Designing a minibinder against an HPt domain-containing protein

The target is an HPt domain-containing protein from Burkholderiales.

Target sequence: MKQFFHTLTGLQGGIGLYKEGIDEFLLSHGYPRYKEEVEAIRDGLEDLGLYEVVRGAIDRSEVLVREGQFEEAEMLVLEANRKLSKASGVDDDLRRLYKSAND

Starting binder sequence: SLEFNFEGATPEEVEEEIRRKVEIIKELLTMLPKETKKRILKKIEKILDYVKEVLKNEKNKMRELERAYFKIKGFIEFLLFKKEKLEKRRRQ

Folding the sequences together gives this model.
């Protein structure tokens, strides 16, 4: 689960860089890998009730990237990754940041 | 390590960590074509300019710095994946 959180962070980064000329890699190598990895942890995501949210964010963000809607695509992945971090108890940067927001 | 603990960090400490991570990106950019590197550095400069503007304003500093931090971390994670793939092709 912790490794997959870093995978989604990288997907968010790839979408952010797509316009800067690395789009072939994101679509040709990134999305195939992200889909393989989400299926590899499907049972864990279903136990958290998050498989549809996470898989949907991957699939929908790919469509949005191809349509040129990069900010919307990035937002979907970010929101899915926030839900994953919160529900899984993965101790990472996003979880700690949400604590400070309530101060 | 790419991990950073925001608990107890000041906005200025978050800016310092963002800048440290930008140095990591500069190393990773050496694997990219010159024009692509220039475009990414320009995008990073805009993010760093926004971070400076956030630090001048009192409201929502940590929320906006958090957004900037994860944009930068995401670039690193993606570029590390690209680097790994390029290194595997060279060995094959």

All structures and binding effects here are computed predictions that experiments would have to confirm.

Round 1. Q: What does mutating the binder's glycine 74 to threonine do? A: It is expected to reduce affinity sharply. Gly74, in helix 3, grazes target Thr9, Gly10 and Gly13, and the mutant cannot be placed reliably. A branched side chain may crowd this spot, at least in this template.

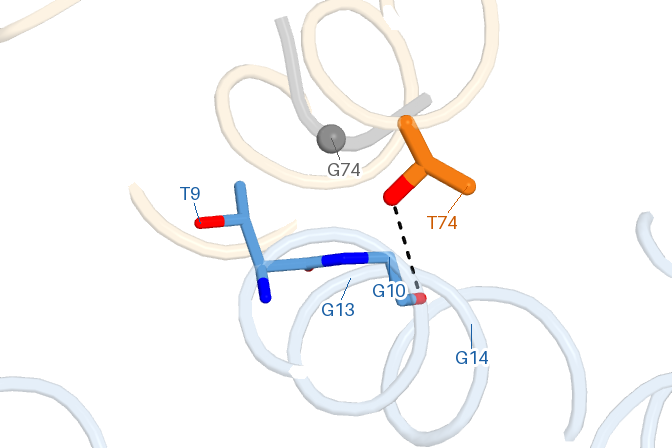
Glycine 74 to threonine near target Thr9, Gly10 and Gly13, with the old side chain gray, the new orange and target residues blue. Dashes in these pictures mark polar contacts in a single prediction; the description keeps to bonds found in a majority of the models.

Round 2. Q: What about lysine 85 to glutamate, further along helix 3? A: Predicted affinity hardly changes, so the template stays. Both side chains lie against target Phe25. Glutamate adds a salt bridge to target Arg33, but binder Lys88 now sits near that arginine, and their repulsion may cancel the gain.

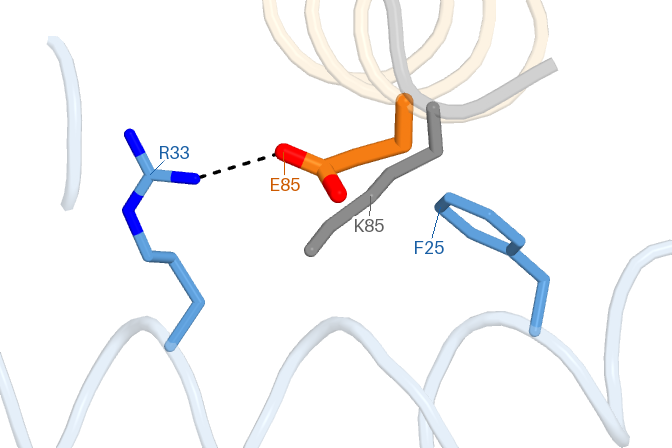
Lysine 85 to glutamate, with target Phe25 and Arg33.

Round 3. Q: Suppose we combine asparagine 5 to glutamate, phenylalanine 78 to tryptophan and lysine 82 to methionine? A: Together they are expected to reduce affinity. In helix 3, Trp78 still covers target Gly10, Gly13 and Gly14 but trades Ile22 for Gly30, while Met82 touches target Ile22 and Phe25. Loop position 5 loses a faint contact with target Arg96. No single cause stands out.

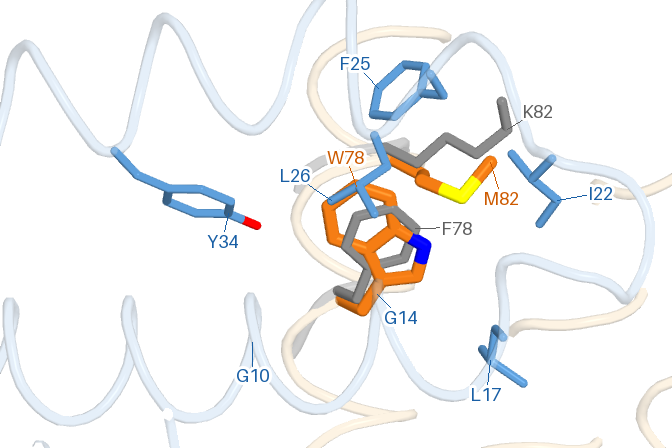
Phenylalanine 78 to tryptophan and lysine 82 to methionine, near target Gly10, Ile22 and Phe25.

Round 4. Q: How do glutamate 3 to aspartate, glycine 74 to threonine and phenylalanine 81 to tyrosine fare? A: Affinity is expected to fall steeply, and no dependable complex emerges. In the template, Glu3 pairs with target Lys2, and Phe81 rests against target Phe25, His29, Gly30 and Arg33. Round 1 suggests that Thr74 could account for the loss.

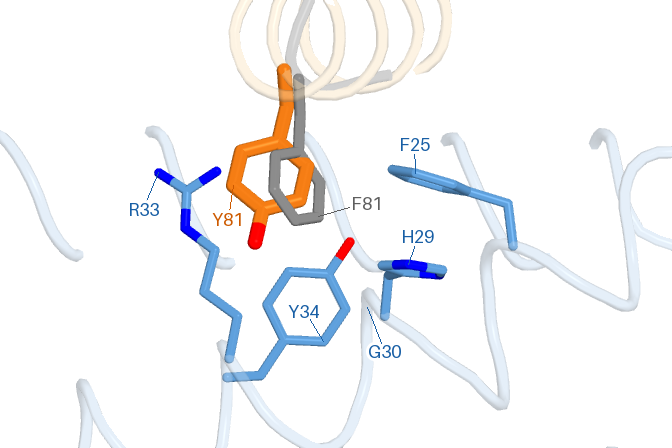
Phenylalanine 81 to tyrosine, overlaid on the template's pose beside target Phe25, His29 and Arg33.

Round 5. Q: What follows from lysine 71 to phenylalanine, lysine 73 to glutamate and lysine 82 to glutamate? A: Greatly reduced affinity is expected, with no trustworthy pose. These helix 3 mutations remove the lysines that pair with target Glu74 and Asp93 and lean on target Phe25. Glu73 might also repel target Asp93, though its effect is not isolated.

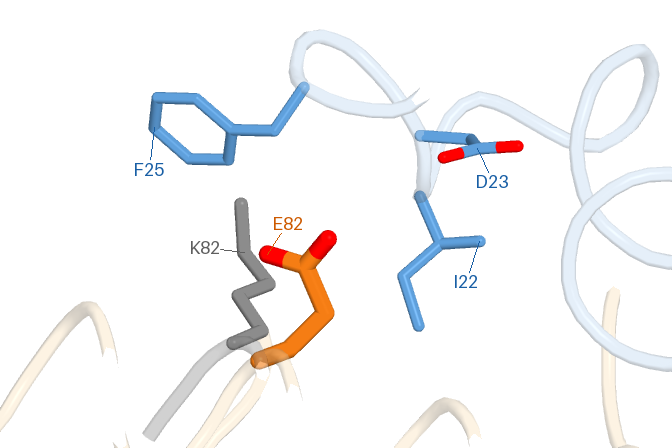
Lysine 82 to glutamate, with target Ile22, Asp23 and Phe25.

Round 6. Q: And phenylalanine 6 to leucine, arginine 39 to glutamine and glutamate 77 to asparagine? A: This set is expected to reduce affinity. Loop residue 6 exchanges target Leu97 for Arg96, and residue 39, in helix 2, leaves target Glu20. Asn77 gains a hydrogen bond to the backbone of target His6, apparently too little to compensate.

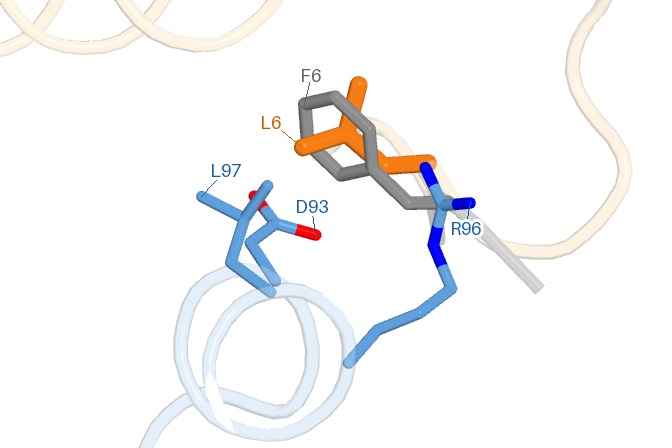
Phenylalanine 6 to leucine, with target Asp93, Arg96 and Leu97.

Round 7. Q: What happens with glycine 74 to asparagine? A: A large drop in affinity is predicted. Glycine's light contact with the target helix gives way to an uncertain placement, perhaps because a polar amide is hard to fit there.

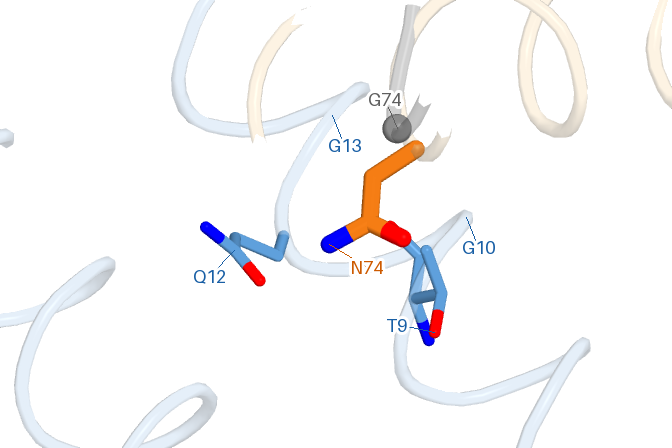
Glycine 74 to asparagine, overlaid on the template's pose near target Thr9, Gln12 and Gly13.

Round 8. Q: What does lysine 82 to glycine do? A: It is expected to reduce affinity. Packing on target Phe25 nearly vanishes at this position, and glycine may also loosen helix 3. Elsewhere, binder Glu77 gains contact with target His6, while binder Glu3 nears the like-charged target Asp91.

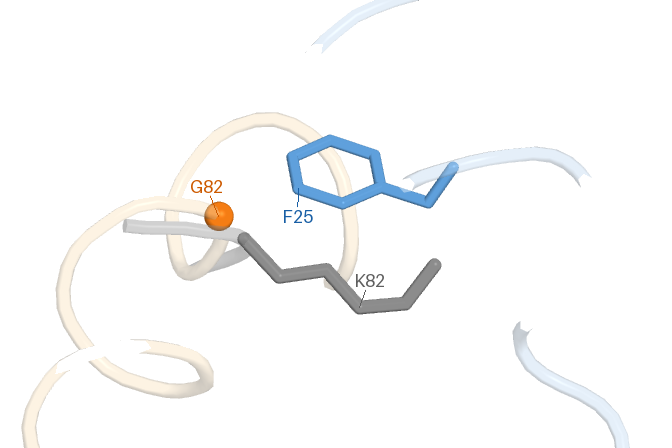
Lysine 82 to glycine beside target Phe25.

Round 9. Q: How does glycine 74 to tyrosine fare? A: Expected affinity falls sharply, and the binder finds no convincing position. The ring probably needs more room than target Thr9, Gly10 and Gly13 leave.

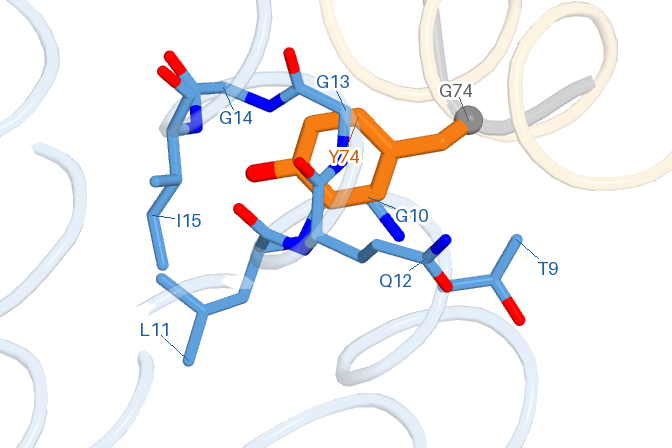
Glycine 74 to tyrosine, overlaid on the template's pose along target Thr9 to Ile15.

Round 10. Q: And glycine 74 to histidine? A: This too is expected to reduce affinity greatly. There is no reliable pose to inspect, but crowding where glycine skims the target helix is again plausible.

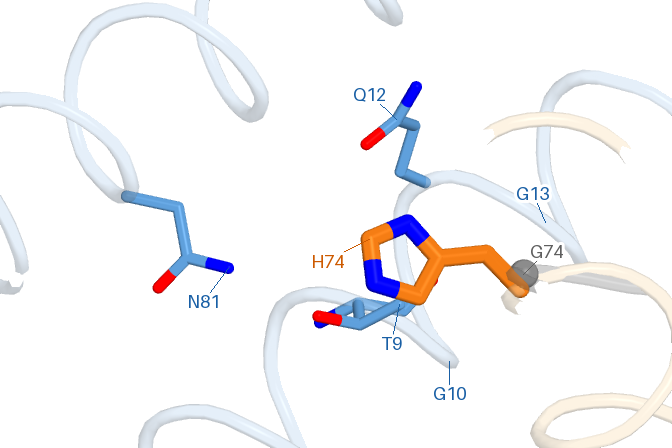
Glycine 74 to histidine, overlaid on the template's pose near target Thr9, Gln12 and Gly13.

Round 11. Q: What comes of phenylalanine 78 to tyrosine, leucine 79 to tyrosine and phenylalanine 81 to leucine? A: Reduced affinity is expected. Both tyrosines hydrogen-bond to target Asp23, but the binder shifts. Residue 81 loses target His29 and Gly30 while gaining Tyr34, and binder Phe75 leaves target Gly16. New hydrogen bonds need not repay disturbed packing.

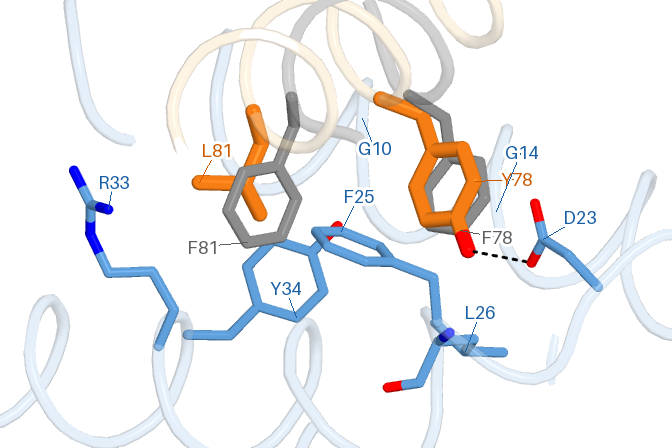
Phenylalanine 78 to tyrosine and phenylalanine 81 to leucine, with target Asp23, Phe25 and Tyr34.

Round 12. Q: What does phenylalanine 78 to tyrosine do alone? A: Affinity is expected to stay about level, and the template is unchanged. The ring still covers the target's glycines, giving up target Ile22 and hydrogen-bonding to the backbone of target Leu26. The previous loss therefore probably involves the other mutations.

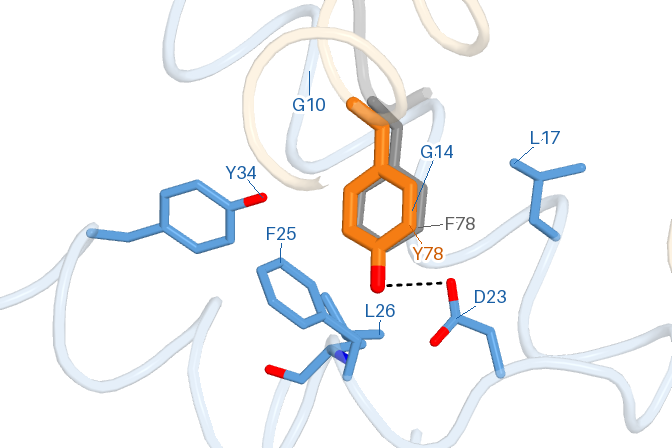
Phenylalanine 78 to tyrosine, with target Gly10, Gly14, Phe25 and Leu26.

Round 13. Q: Suppose we combine glycine 74 to threonine, phenylalanine 75 to tyrosine and lysine 85 to glutamate? A: The trio is expected to enhance affinity and becomes the template. Thr74 settles against target Thr9, Tyr75 keeps target Gly13 and Leu17 but loses Gly16, and Glu85 pairs with target Arg33. Binder Phe70 gains target Gln12 and Tyr98, although binder Glu66 loses its salt bridge to target Arg82. Given rounds 1 and 2, the mutations seem to depend on one another. Tyr75 is never tested alone, and the contacts do not explain why threonine now fits.

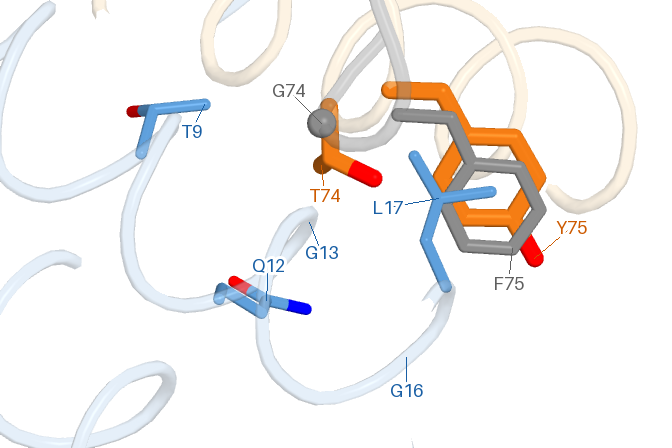
Phenylalanine 75 to tyrosine and glycine 74 to threonine, with target Thr9, Gly13 and Leu17.

Round 14. Q: What about arginine 39 to asparagine, phenylalanine 70 to serine and threonine 74 to histidine? A: They are expected to reduce affinity severely. The binder sits differently, with His74 hydrogen-bonding to the target backbone at Gly10 and Gly14, and Asn39 making no lasting contact. Ser70 lacks the ring's contacts with target Leu78, Leu94, Leu97 and Tyr98. Lost hydrophobic packing and bulk at 74 may both contribute.

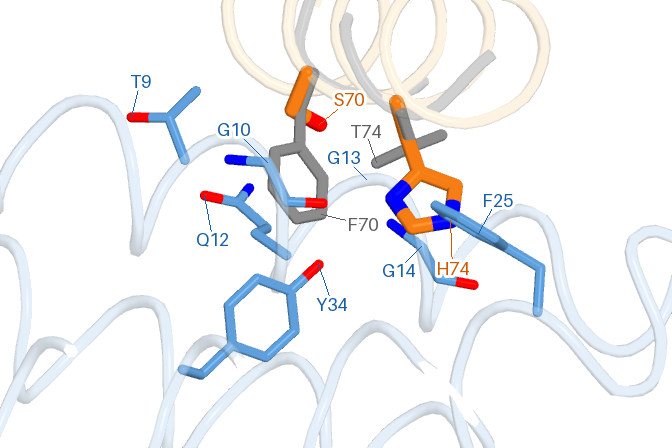
Threonine 74 to histidine and phenylalanine 70 to serine near target Thr9, Gly10 and Gly14, with the old binder overlaid on the new pose.

Round 15. Q: How do phenylalanine 6 to tyrosine, arginine 63 to asparagine and glutamate 85 to lysine fare? A: Much weaker binding is predicted, in another pose. Residue 6 leaves target Asp93, Arg96 and Leu97. Salt bridges from binder positions 63 and 85 to target Asp103 and Arg33 disappear, and Lys85 pairs with target Glu24 instead. Any of these mutations could drive the move.

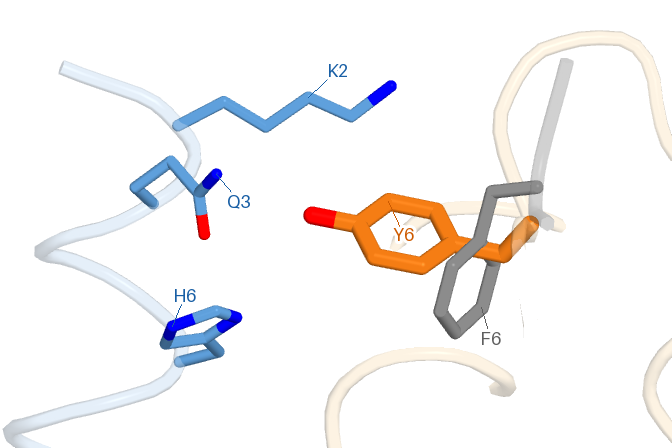
Phenylalanine 6 to tyrosine near target Lys2, Gln3 and His6, with the old binder overlaid on the new pose.

Round 16. Q: What does lysine 82 to valine do? A: Enhanced affinity is expected, and Val82 joins the template. It gives up lysine's salt bridge to target Asp23 but keeps target Phe25, whose ring may prefer a compact hydrophobic neighbour. Binder Phe78 leaves that ring, while binder Thr36 and Ile40 gain contacts with target Gly21 and Glu20, respectively.

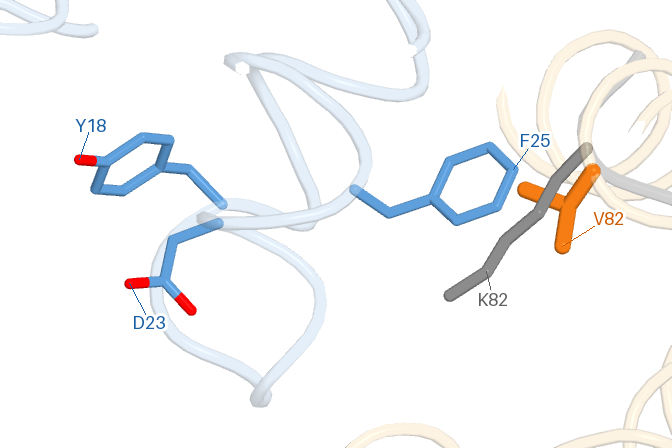
Lysine 82 to valine, with target Tyr18, Asp23 and Phe25.

Round 17. Q: And leucine 2 to lysine, threonine 36 to alanine and arginine 39 to lysine? A: These are expected to reduce affinity. Ala36 and Lys39 preserve contacts with target Gly21 and Glu20, while binder position 2 loses a glancing touch on target Asp93. The cost may be indirect: binder Glu3 loses target Lys2 and Asp93, and binder Tyr69 loses its hydrogen bond to that aspartate.

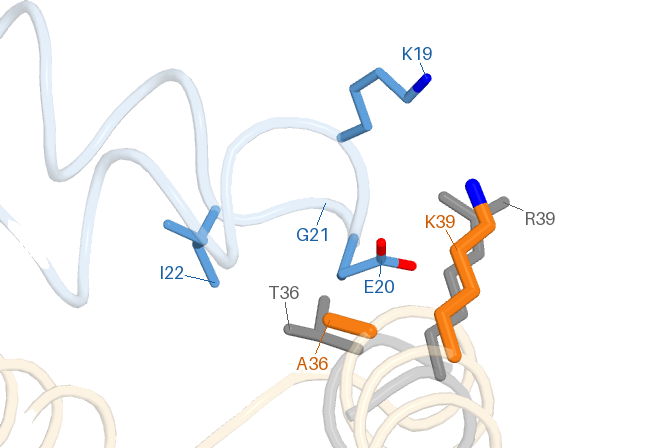
Threonine 36 to alanine and arginine 39 to lysine, with target Glu20 and Gly21.

Round 18. Q: What happens with glutamate 77 to methionine? A: It is expected to reduce affinity greatly. Methionine still touches target His6 and Thr9 and adds Leu94, but loses the hydrogen bond to His6. The salt bridge from binder Glu3 to target Lys2 also goes. A polar partner for the histidine seems to matter more than extra hydrophobic contact.

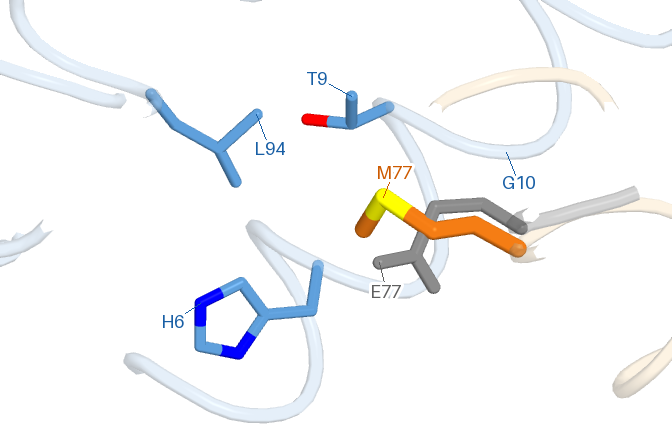
Glutamate 77 to methionine, with target His6, Thr9 and Leu94.

The best design is the template from round 16, carrying Thr74, Tyr75, Val82 and Glu85. Its interface is modelled with confidence, and its expected affinity is far above that of the starting binder.

Final sequence: SLEFNFEGATPEEVEEEIRRKVEIIKELLTMLPKETKKRILKKIEKILDYVKEVLKNEKNKMRELERAYFKIKTYIEFLLFVKEELEKRRRQ

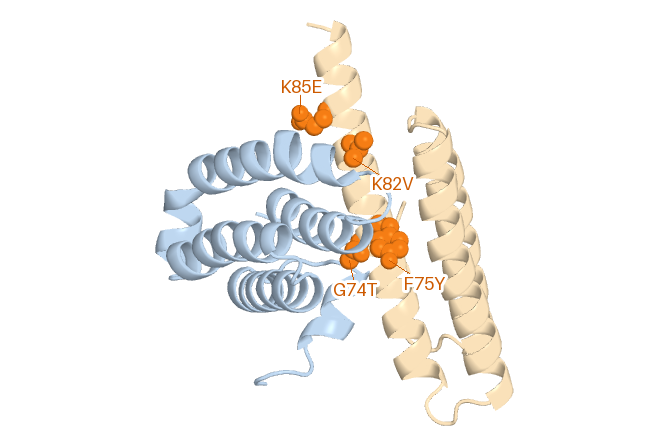
The final complex, with the target pale blue, the binder pale orange and side chains that differ from the start as orange spheres.

What, then, does this target want? The predictions favor an interface carried by binder helix 3, with Phe70 against the target's leucines and Tyr98, phenylalanine or tyrosine at 78 over its glycines, and Phe81 and a compact hydrophobic residue at 82 beside target Phe25. They also favor polar partners around this core: binder Glu77 for target His6, binder Tyr69 and Lys73 for target Asp93, and binder Glu3 for target Lys2. Of those, only Glu77 is tested alone.

Thr74, Tyr75 and Glu85, which pairs with target Arg33, are favored as a set. The predictions disfavor threonine at binder position 74 on its own, asparagine or a ring there, glycine at 82, methionine at 77, and combinations that strip away Phe70 or the salt bridges of helix 3.